Nanobody swaps against a halobacterial MoaD family protein

The site on this MoaD family protein from Halobacteria is an acidic surface where a strand runs beside a helix. Carboxylates are costly to strip of water, so a binder has to find backbone partners and nonpolar contact among them while pairing the charges or leaving them solvated. The structures and binding changes here all come from a computational model, and none is measured.

Target: MQLECIFFGPFREAIDEKTVHYETEAQTAGDLLRELESTYPELEGRLVADDESGLAGETVVTKNKRNVTHIDGLETELEETDVIRLVPSVYGG

Starting nanobody: QLQLVESGGGLVQAGGSMRLSCAASGTFDIVGMGWHRQAPGKQRELVARINGGYIRYDDSVKGRFTISRDNTKNTVYLQMNSLKVEDTAVYYCAANVRLREDGIPVIRYYWGQGTQVTVSS

The predicted pose of the binder on its target:
């Protein structure tokens, strides 16, 4: 399936890309996010929590403008042409 | 332009084992490799994928199939143990490649030609 992945703030700066046309066979948000951490080593540990319980820190991921935590979290199903926005946590001390 | 060359398919008895190999040719930024299968009358489905340190298996093959990758040869392997008749399918190698199309960053999926695996009872 082909997705559009849009990176914001520090994520955009880290990988030096805003929008990536991303073809994948990942079926869930969690699978995609782990795949993204491998595809972009700059994001390793920043998308999925180490214990796999949810998103890392205060990272927000939306599927078509809906926060995945309001759907099925990491188990949220992906669909053809989905737009996935990756919004990093605010800068914390 | 990426060529994926599969090998190792064939006929095997139920309960048996088989190992598939897939080599990627050419100079490409390959970020991940994997295997899919298509049984008669069914849609193509993921079997296993390896992207860097991340490995995923379909639930139907967990504990029976093992994916591995030799990064020095851009080759991915699928070790299939305890084969069942329902594992009968055409198995396709796939690779994710990082590239640019008209300056736009793209992660694109490439497919091999497929290799038949037939499990007889």
């Amino acid at each position: 399936m082909q997705l559009e992945c849009i990176f914001f703030g520090p994520f955009r700066e880290a990988i030096d890309e805003k929008t990536v046309h991303y073809e994948t066979e990942a079926q869930t948000a969690g699978d995609l996010l782990r795949e993204l951490e491998s595809t972009y080593p700059e994001l390793e540990g920043r998308l999925v929590a180490d214990d796999e319980s949810g998103l890392a820190g205060e990272t927000v991921v939306t599927k078509n403008k809906r926060n995945v935590t309001h759907i099925d979290g990491l188990e949220t199903e992906l669909e053809e042409t989905d737009v996935i926005r990756l919004v990093p946590s605010v800068y914390g001390g | 332009q990426l060529q994926l060359v599969e090998s190792g398919g064939g006929l095997v008895q139920a309960g048996g084992s088989m190992r598939l190999s897939c080599a990627a040719s050419g100079t490409f930024d390959i970020v991940g490799m994997g295997w899919h299968r298509q049984a008669p009358g069914k849609q193509r489905e993921l079997v296993a994928r390896i992207n860097g340190g991340y490995i995923r298996y379909d639930d139907s093959v967990k504990g029976r199939f093992t994916i591995s990758r030799d990064n020095t040869k851009n080759t991915v392997y699928l070790q299939m143990n305890s084969l069942k008749v329902e594992d009968t399918a055409v198995y396709y190698c796939a690779a994710n490649v990082r590239l640019r199309e008209d300056g736009i960053p793209v992660i694109r999926y490439y497919w091999g030609q497929g290799t038949q695996v037939t499990v007889s009872s």

Numbering is sequential along each chain, with no antibody scheme. At the start, binder CDR3 residues Pro105, Ile107 and Tyr109 hydrogen bond along the target strand at His21 and Glu23. Binder Arg56 and Arg100 form salt bridges with target Asp31 and Glu17, respectively. Each mutant is built on the template, meaning the best binder so far.

The first mutant is P105N. Binder Pro105 rests against target Glu17 and Val20 and shares a backbone hydrogen bond with His21. My read of the prediction is a probable loss in affinity, so the template stays. Asn105 keeps those contacts, but binder Ile107 leaves target Thr39, while binder Tyr54 and Val106 pick up target Ser38 and His21. Proline's rigid ring may help hold the loop in shape.

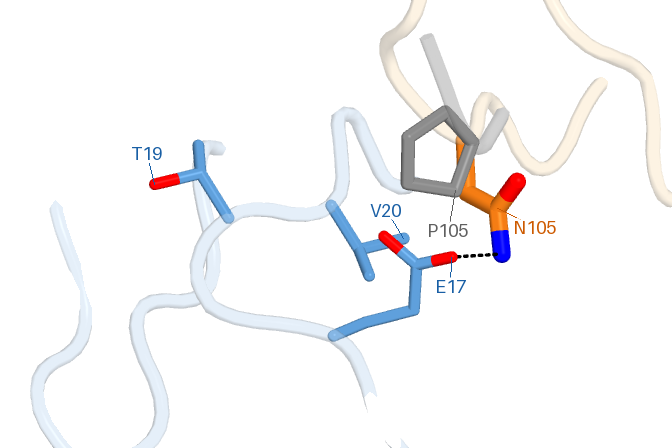
P105N near target Glu17, Thr19 and Val20, with the old side chain gray, the new one orange and target residues blue. Dashes in these pictures mark polar contacts in a single prediction; the description keeps to bonds found in a majority of the models.

Next is R49M+I104T. Arg49 in CDR2 has no stable partner on the target, and Ile104 in CDR3 leans on target His21. With both swaps in place, predicted binding is stronger, and this becomes the template. Met49 also lacks a stable partner, and Thr104 still meets His21. The contacts do not explain the gain, and neither swap can be credited alone.

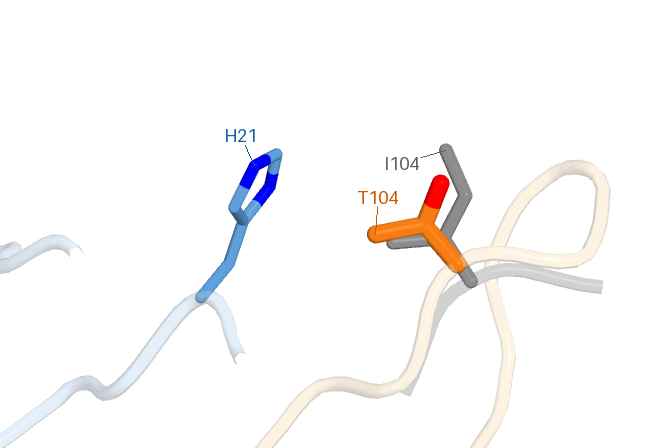
I104T beside target His21.

P105K+Y109Q replaces the proline over target Glu17 and Val20, and the tyrosine lying against target Glu23 and Glu25. The computed outcome is a steep decline. Lys105 forms a salt bridge with Glu17, but binder Arg100 loses its own. Contact with Val20 goes, Gln109 misses Glu25, and binder Ile107 leaves target Thr39. New strand contacts from binder Val106 and Arg108 apparently cannot make up for this.

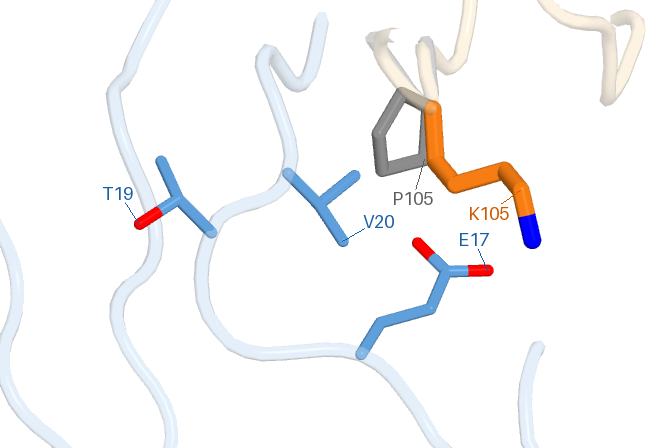
P105K with target Glu17, Thr19 and Val20.

In N51D+V106I, the CDR2 asparagine touches target Ser38 and hydrogen bonds to Thr39, while the CDR3 valine only grazes target Val20 and His21. I read the model as showing a likely loss in affinity. Asp51 holds Ser38, with a backbone hydrogen bond, but drops the Thr39 bond, and Ile106 remains peripheral. A negative charge beside an acidic helix is a plausible cause, though it is not isolated.

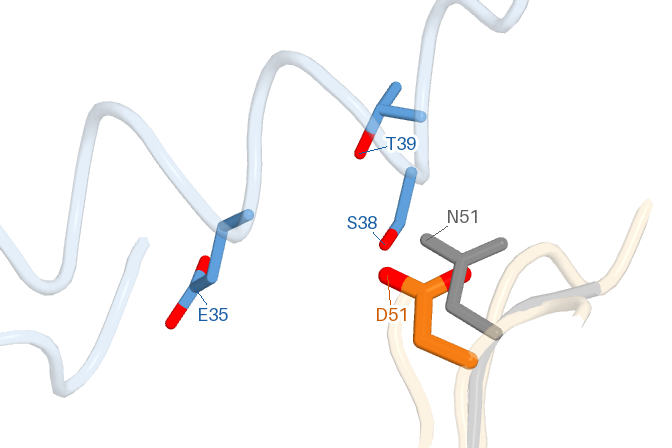
N51D with target Glu35, Ser38 and Thr39.

Y54E+P105Q changes a CDR2 tyrosine that lies against target Arg34, along with the proline at target Glu17 and Val20. With these in place, binding is predicted to be far weaker than the template's. The model cannot place this binder reliably, so there are no new contacts to interpret. The result fits the earlier proline replacements, but Glu54 may contribute.

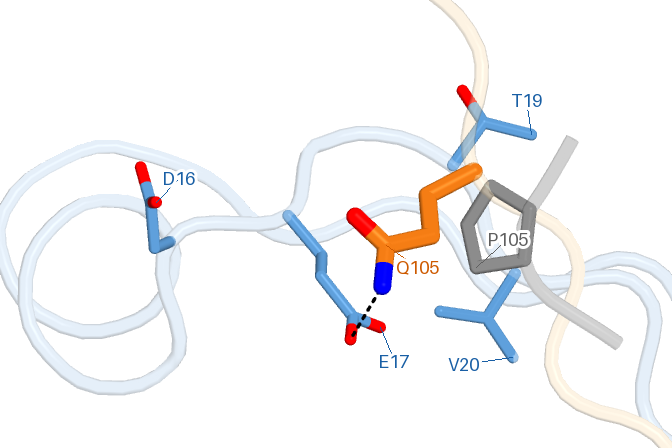
P105Q with target Asp16, Glu17, Thr19 and Val20.

A single swap follows, Y109I. Tyr109 has a backbone hydrogen bond to target Glu23 and contacts Glu23 and Glu25. The predicted outcome is an improvement, and the swap is carried forward. Ile109 keeps all of this and adds target Thr24. A nonpolar, beta-branched side chain favors an extended backbone and probably fits more closely along the strand.

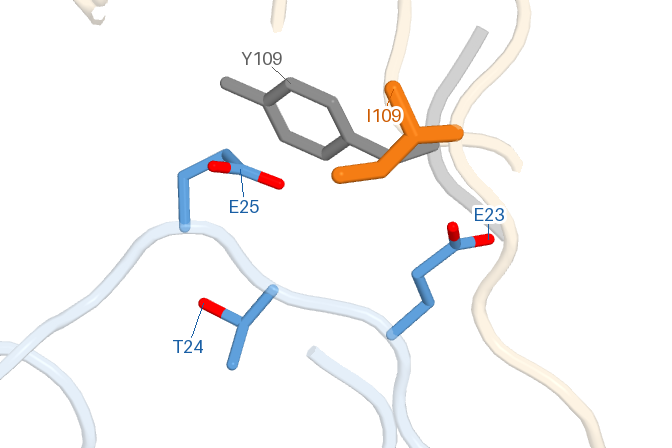
Y109I with target Glu23, Thr24 and Glu25.

R56H+R100A replaces the CDR2 arginine paired with target Asp31 and the CDR3 arginine paired with target Glu17. My read is a large loss in predicted affinity. Neither new residue keeps a lasting hold on the target. Lost charge pairing is the likely reason, although this mutant cannot say which arginine matters more.

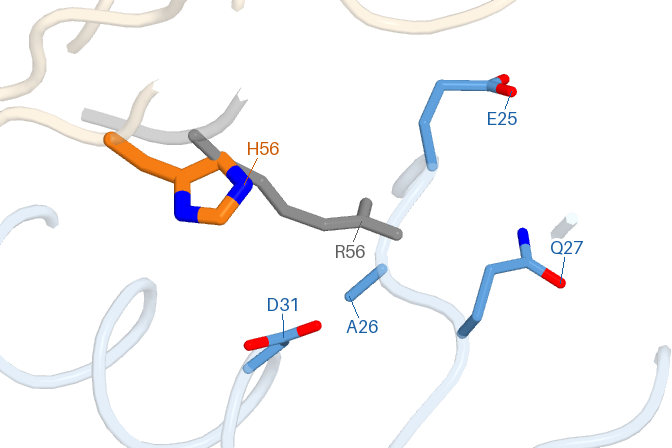
R56H with target Glu25, Ala26, Gln27 and Asp31.

I109P alters the isoleucine that spans target Glu23 to Glu25 and hydrogen bonds to Glu23. With proline there, modelled binding is weaker. Pro109 touches only Glu23 and the backbone bond disappears, as might be expected of a residue with no amide hydrogen. Binder Arg108 gains a salt bridge to Glu23, which seems insufficient compensation.

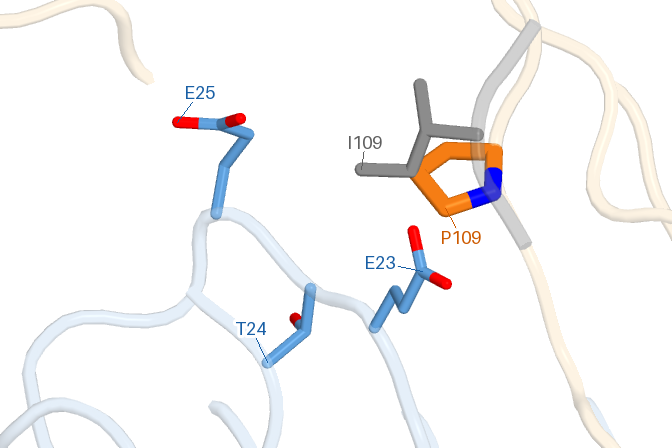
I109P with target Glu23, Thr24 and Glu25.

N51D+I109T changes the asparagine bonded to target Ser38 and Thr39 and the isoleucine along target Glu23 to Glu25. The computed result is a sharp decline, and no trustworthy bound arrangement emerges. Both mutants carrying Asp51 have now lost ground, which casts suspicion on its charge, but the more polar Thr109 could share the blame.

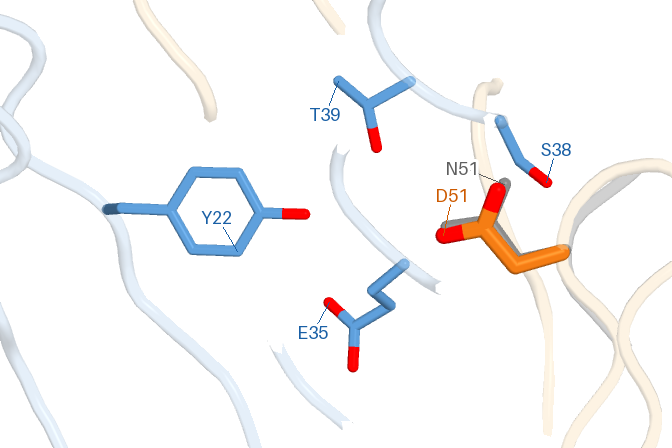
N51D laid onto the earlier design's pose, with target Tyr22, Glu35, Ser38 and Thr39.

V31Q lengthens a CDR1 side chain that just brushes target Thr39. I read the prediction as a probable drop in affinity. Gln31 actually makes fuller contact with Thr39, so the contacts do not account for it. Partly burying a flexible amide may cost more than it returns.

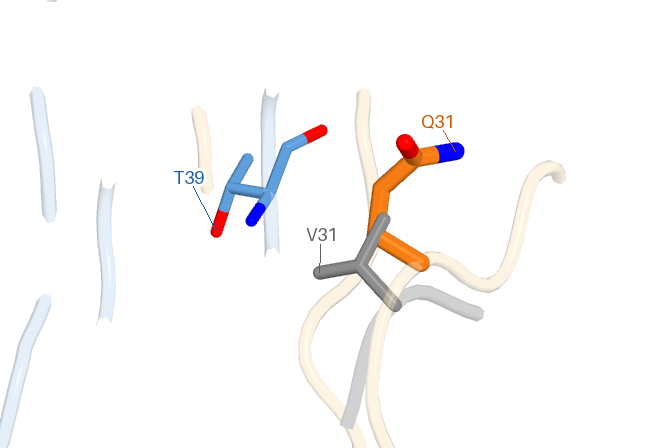
V31Q beside target Thr39.

V31S+Y54H takes the same valine near target Thr39, together with Tyr54, which in this template lies against target Arg34 and Glu35. With the pair in place, binding is expected to be weaker. Ser31 stays marginal, while His54 touches and hydrogen bonds to target Glu44 instead. Giving up aromatic contact with the helix may be the cost, though Ser31 cannot be cleared.

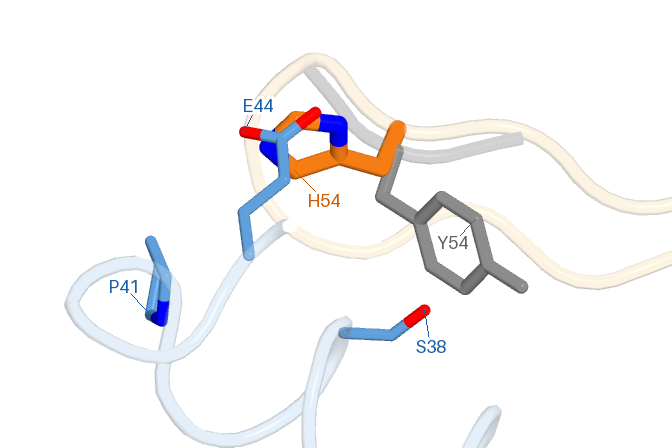
Y54H, with the old binder laid onto the new pose, near target Ser38, Pro41 and Glu44.

R98N+I109K changes CDR3 at Arg98, which hydrogen bonds to the backbone of target Thr39, and at Ile109, along target Glu23 to Glu25. The modelled outcome is a large decline, with the binder's placement left uncertain. Asparagine may be too short to reach Thr39, and lysine may fit the strand poorly despite its complementary charge.

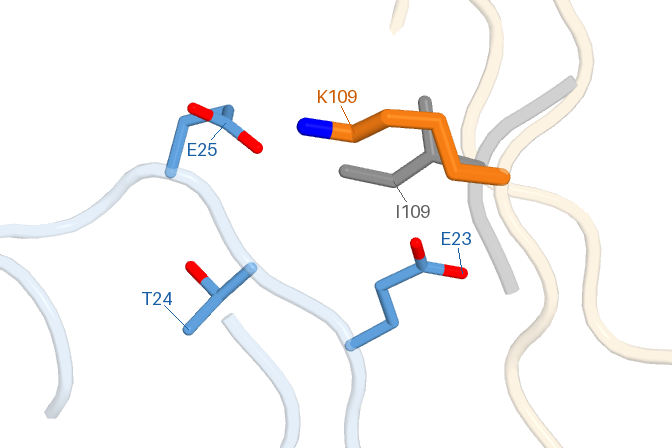
I109K laid onto the earlier design's pose, with target Glu23, Thr24 and Glu25.

G52S adds a side chain to a CDR2 glycine with no consistent target contact. My read is probably no real difference in predicted affinity, so the template keeps glycine. Ser52 only skims target Ser38, presumably too lightly to matter.

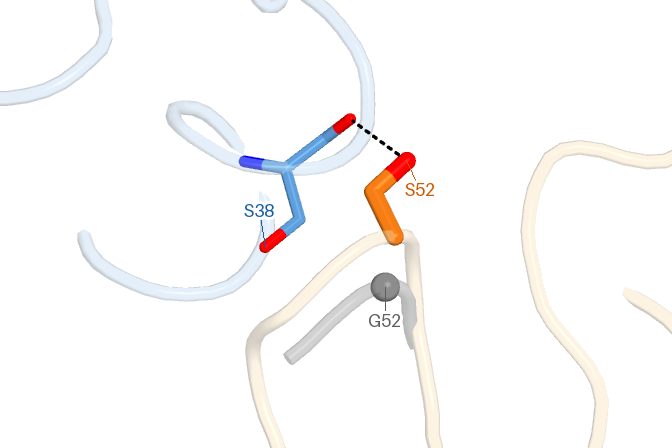
G52S beside target Ser38.

M49R+N51L sits in CDR2, where Met49 now touches target Glu35 and Asn51 bonds to target Ser38 and Thr39. With these swaps, computed binding is stronger, and the mutant becomes the template. The restored Arg49 forms a salt bridge with Glu35. Leu51 gives up the Thr39 bond, keeps the backbone bond to Ser38, and nestles against Glu35 and Ser38. The two may cooperate, leucine covering the glutamate's carbon chain while arginine pairs its charge, but their shares are unresolved.

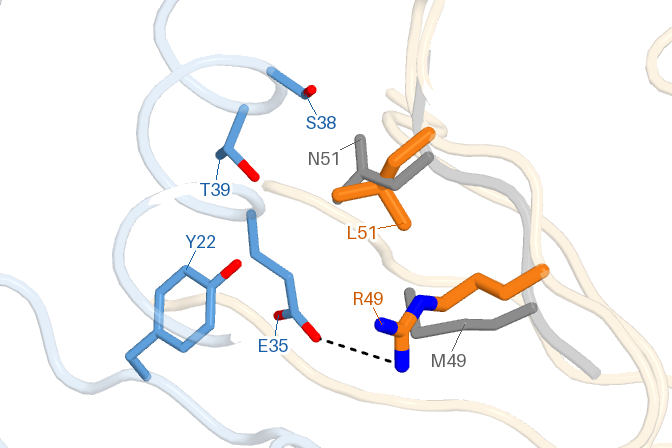
M49R+N51L with target Tyr22, Glu35, Ser38 and Thr39.

T104K+I107R puts more positive charge in CDR3. Thr104 touches target His21, while Ile107 pairs its backbone with target His21 and Glu23 and sets its side chain against Tyr22 and Thr39. The predicted outcome is a severe decline. Lys104 loses His21. Arg107 keeps the backbone pairing and hydrogen bonds to Tyr22 and Thr39, and binder Leu51 shifts its packing from target Ser38 to Thr39. A bulky charge between strand and helix may be costly despite the new bonds, though Lys104 could also be responsible.

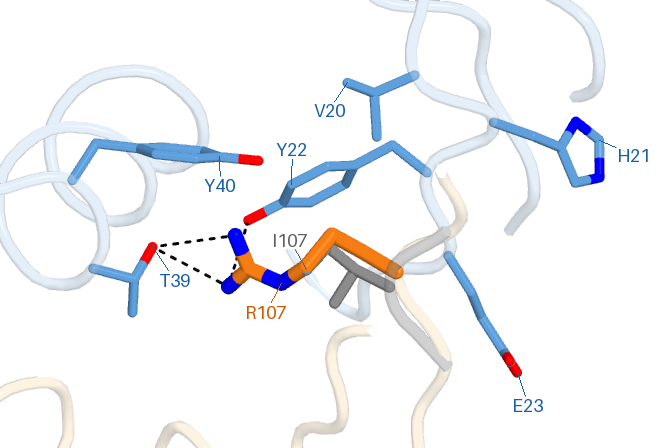
I107R with target Val20, His21, Tyr22, Glu23, Thr39 and Tyr40.

R100N+I107V replaces the arginine paired with target Glu17 and the isoleucine against target Tyr22 and Thr39. I read the modelled affinity as probably unchanged, and the template stays. Asn100 loses the salt bridge, Val107 keeps the backbone pairing and Tyr22 but not Thr39, and binder Leu51 eases off target Ser38. Unless the swaps offset each other, the Glu17 bridge is dispensable, which points toward Arg56 in the R56H+R100A loss.

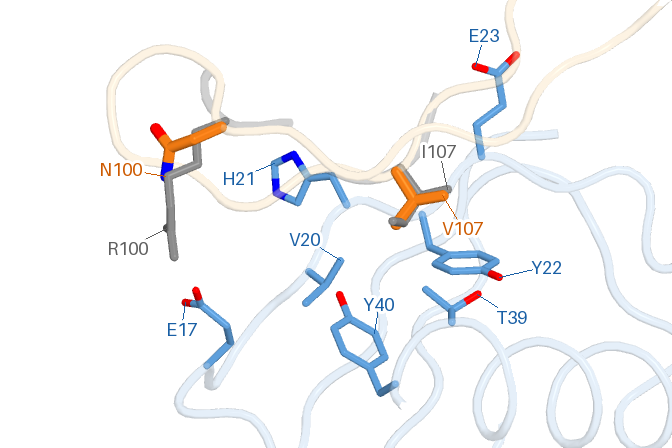
R100N+I107V with target Glu17, Val20 to Glu23, Thr39 and Tyr40.

The best design overall is the template left by M49R+N51L. It differs from the start by N51L+I104T+Y109I, its interface is confidently modelled, and its predicted binding is far better than the starting nanobody's.

Final nanobody: QLQLVESGGGLVQAGGSMRLSCAASGTFDIVGMGWHRQAPGKQRELVARILGGYIRYDDSVKGRFTISRDNTKNTVYLQMNSLKVEDTAVYYCAANVRLREDGTPVIRIYWGQGTQVTVSS

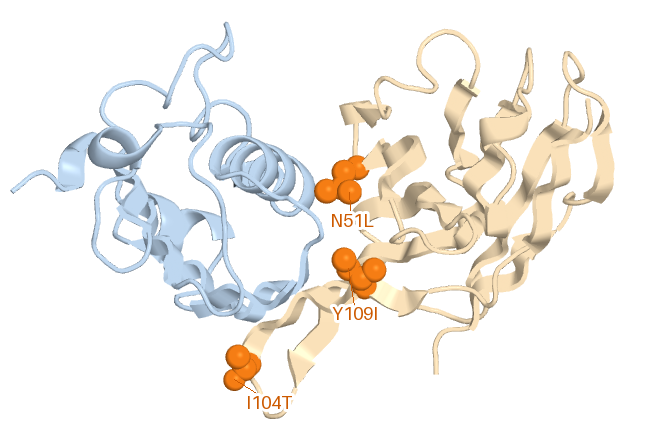
The whole final complex, with the target pale blue, the binder pale orange and side chains that differ from the start as orange spheres.

Against this target, the predictions favor a CDR3 that hydrogen bonds along the strand at target His21 and Glu23. On the binder, that means proline at 105, a compact nonpolar branched residue at 107 and isoleucine at 109, with threonine acceptable at 104. Facing the helix, they favor binder Leu51 together with Arg49 at target Glu35, and Arg56 at target Asp31. Binder Val31, Tyr54 and Arg98 are best retained, though the evidence for the latter two comes only from paired swaps, while binder positions 52 and 100 look more forgiving.

The predictions disfavor replacing Pro105, blocking the backbone bond at 109 with proline, and polar residues at 31. Paired swaps also warn against aspartate at 51 and polar or charged side chains at 107 and 109. Acidic as the target is, positive charge appears most useful where it meets a helix carboxylate, while the strand is better served by backbone pairing and nonpolar fit.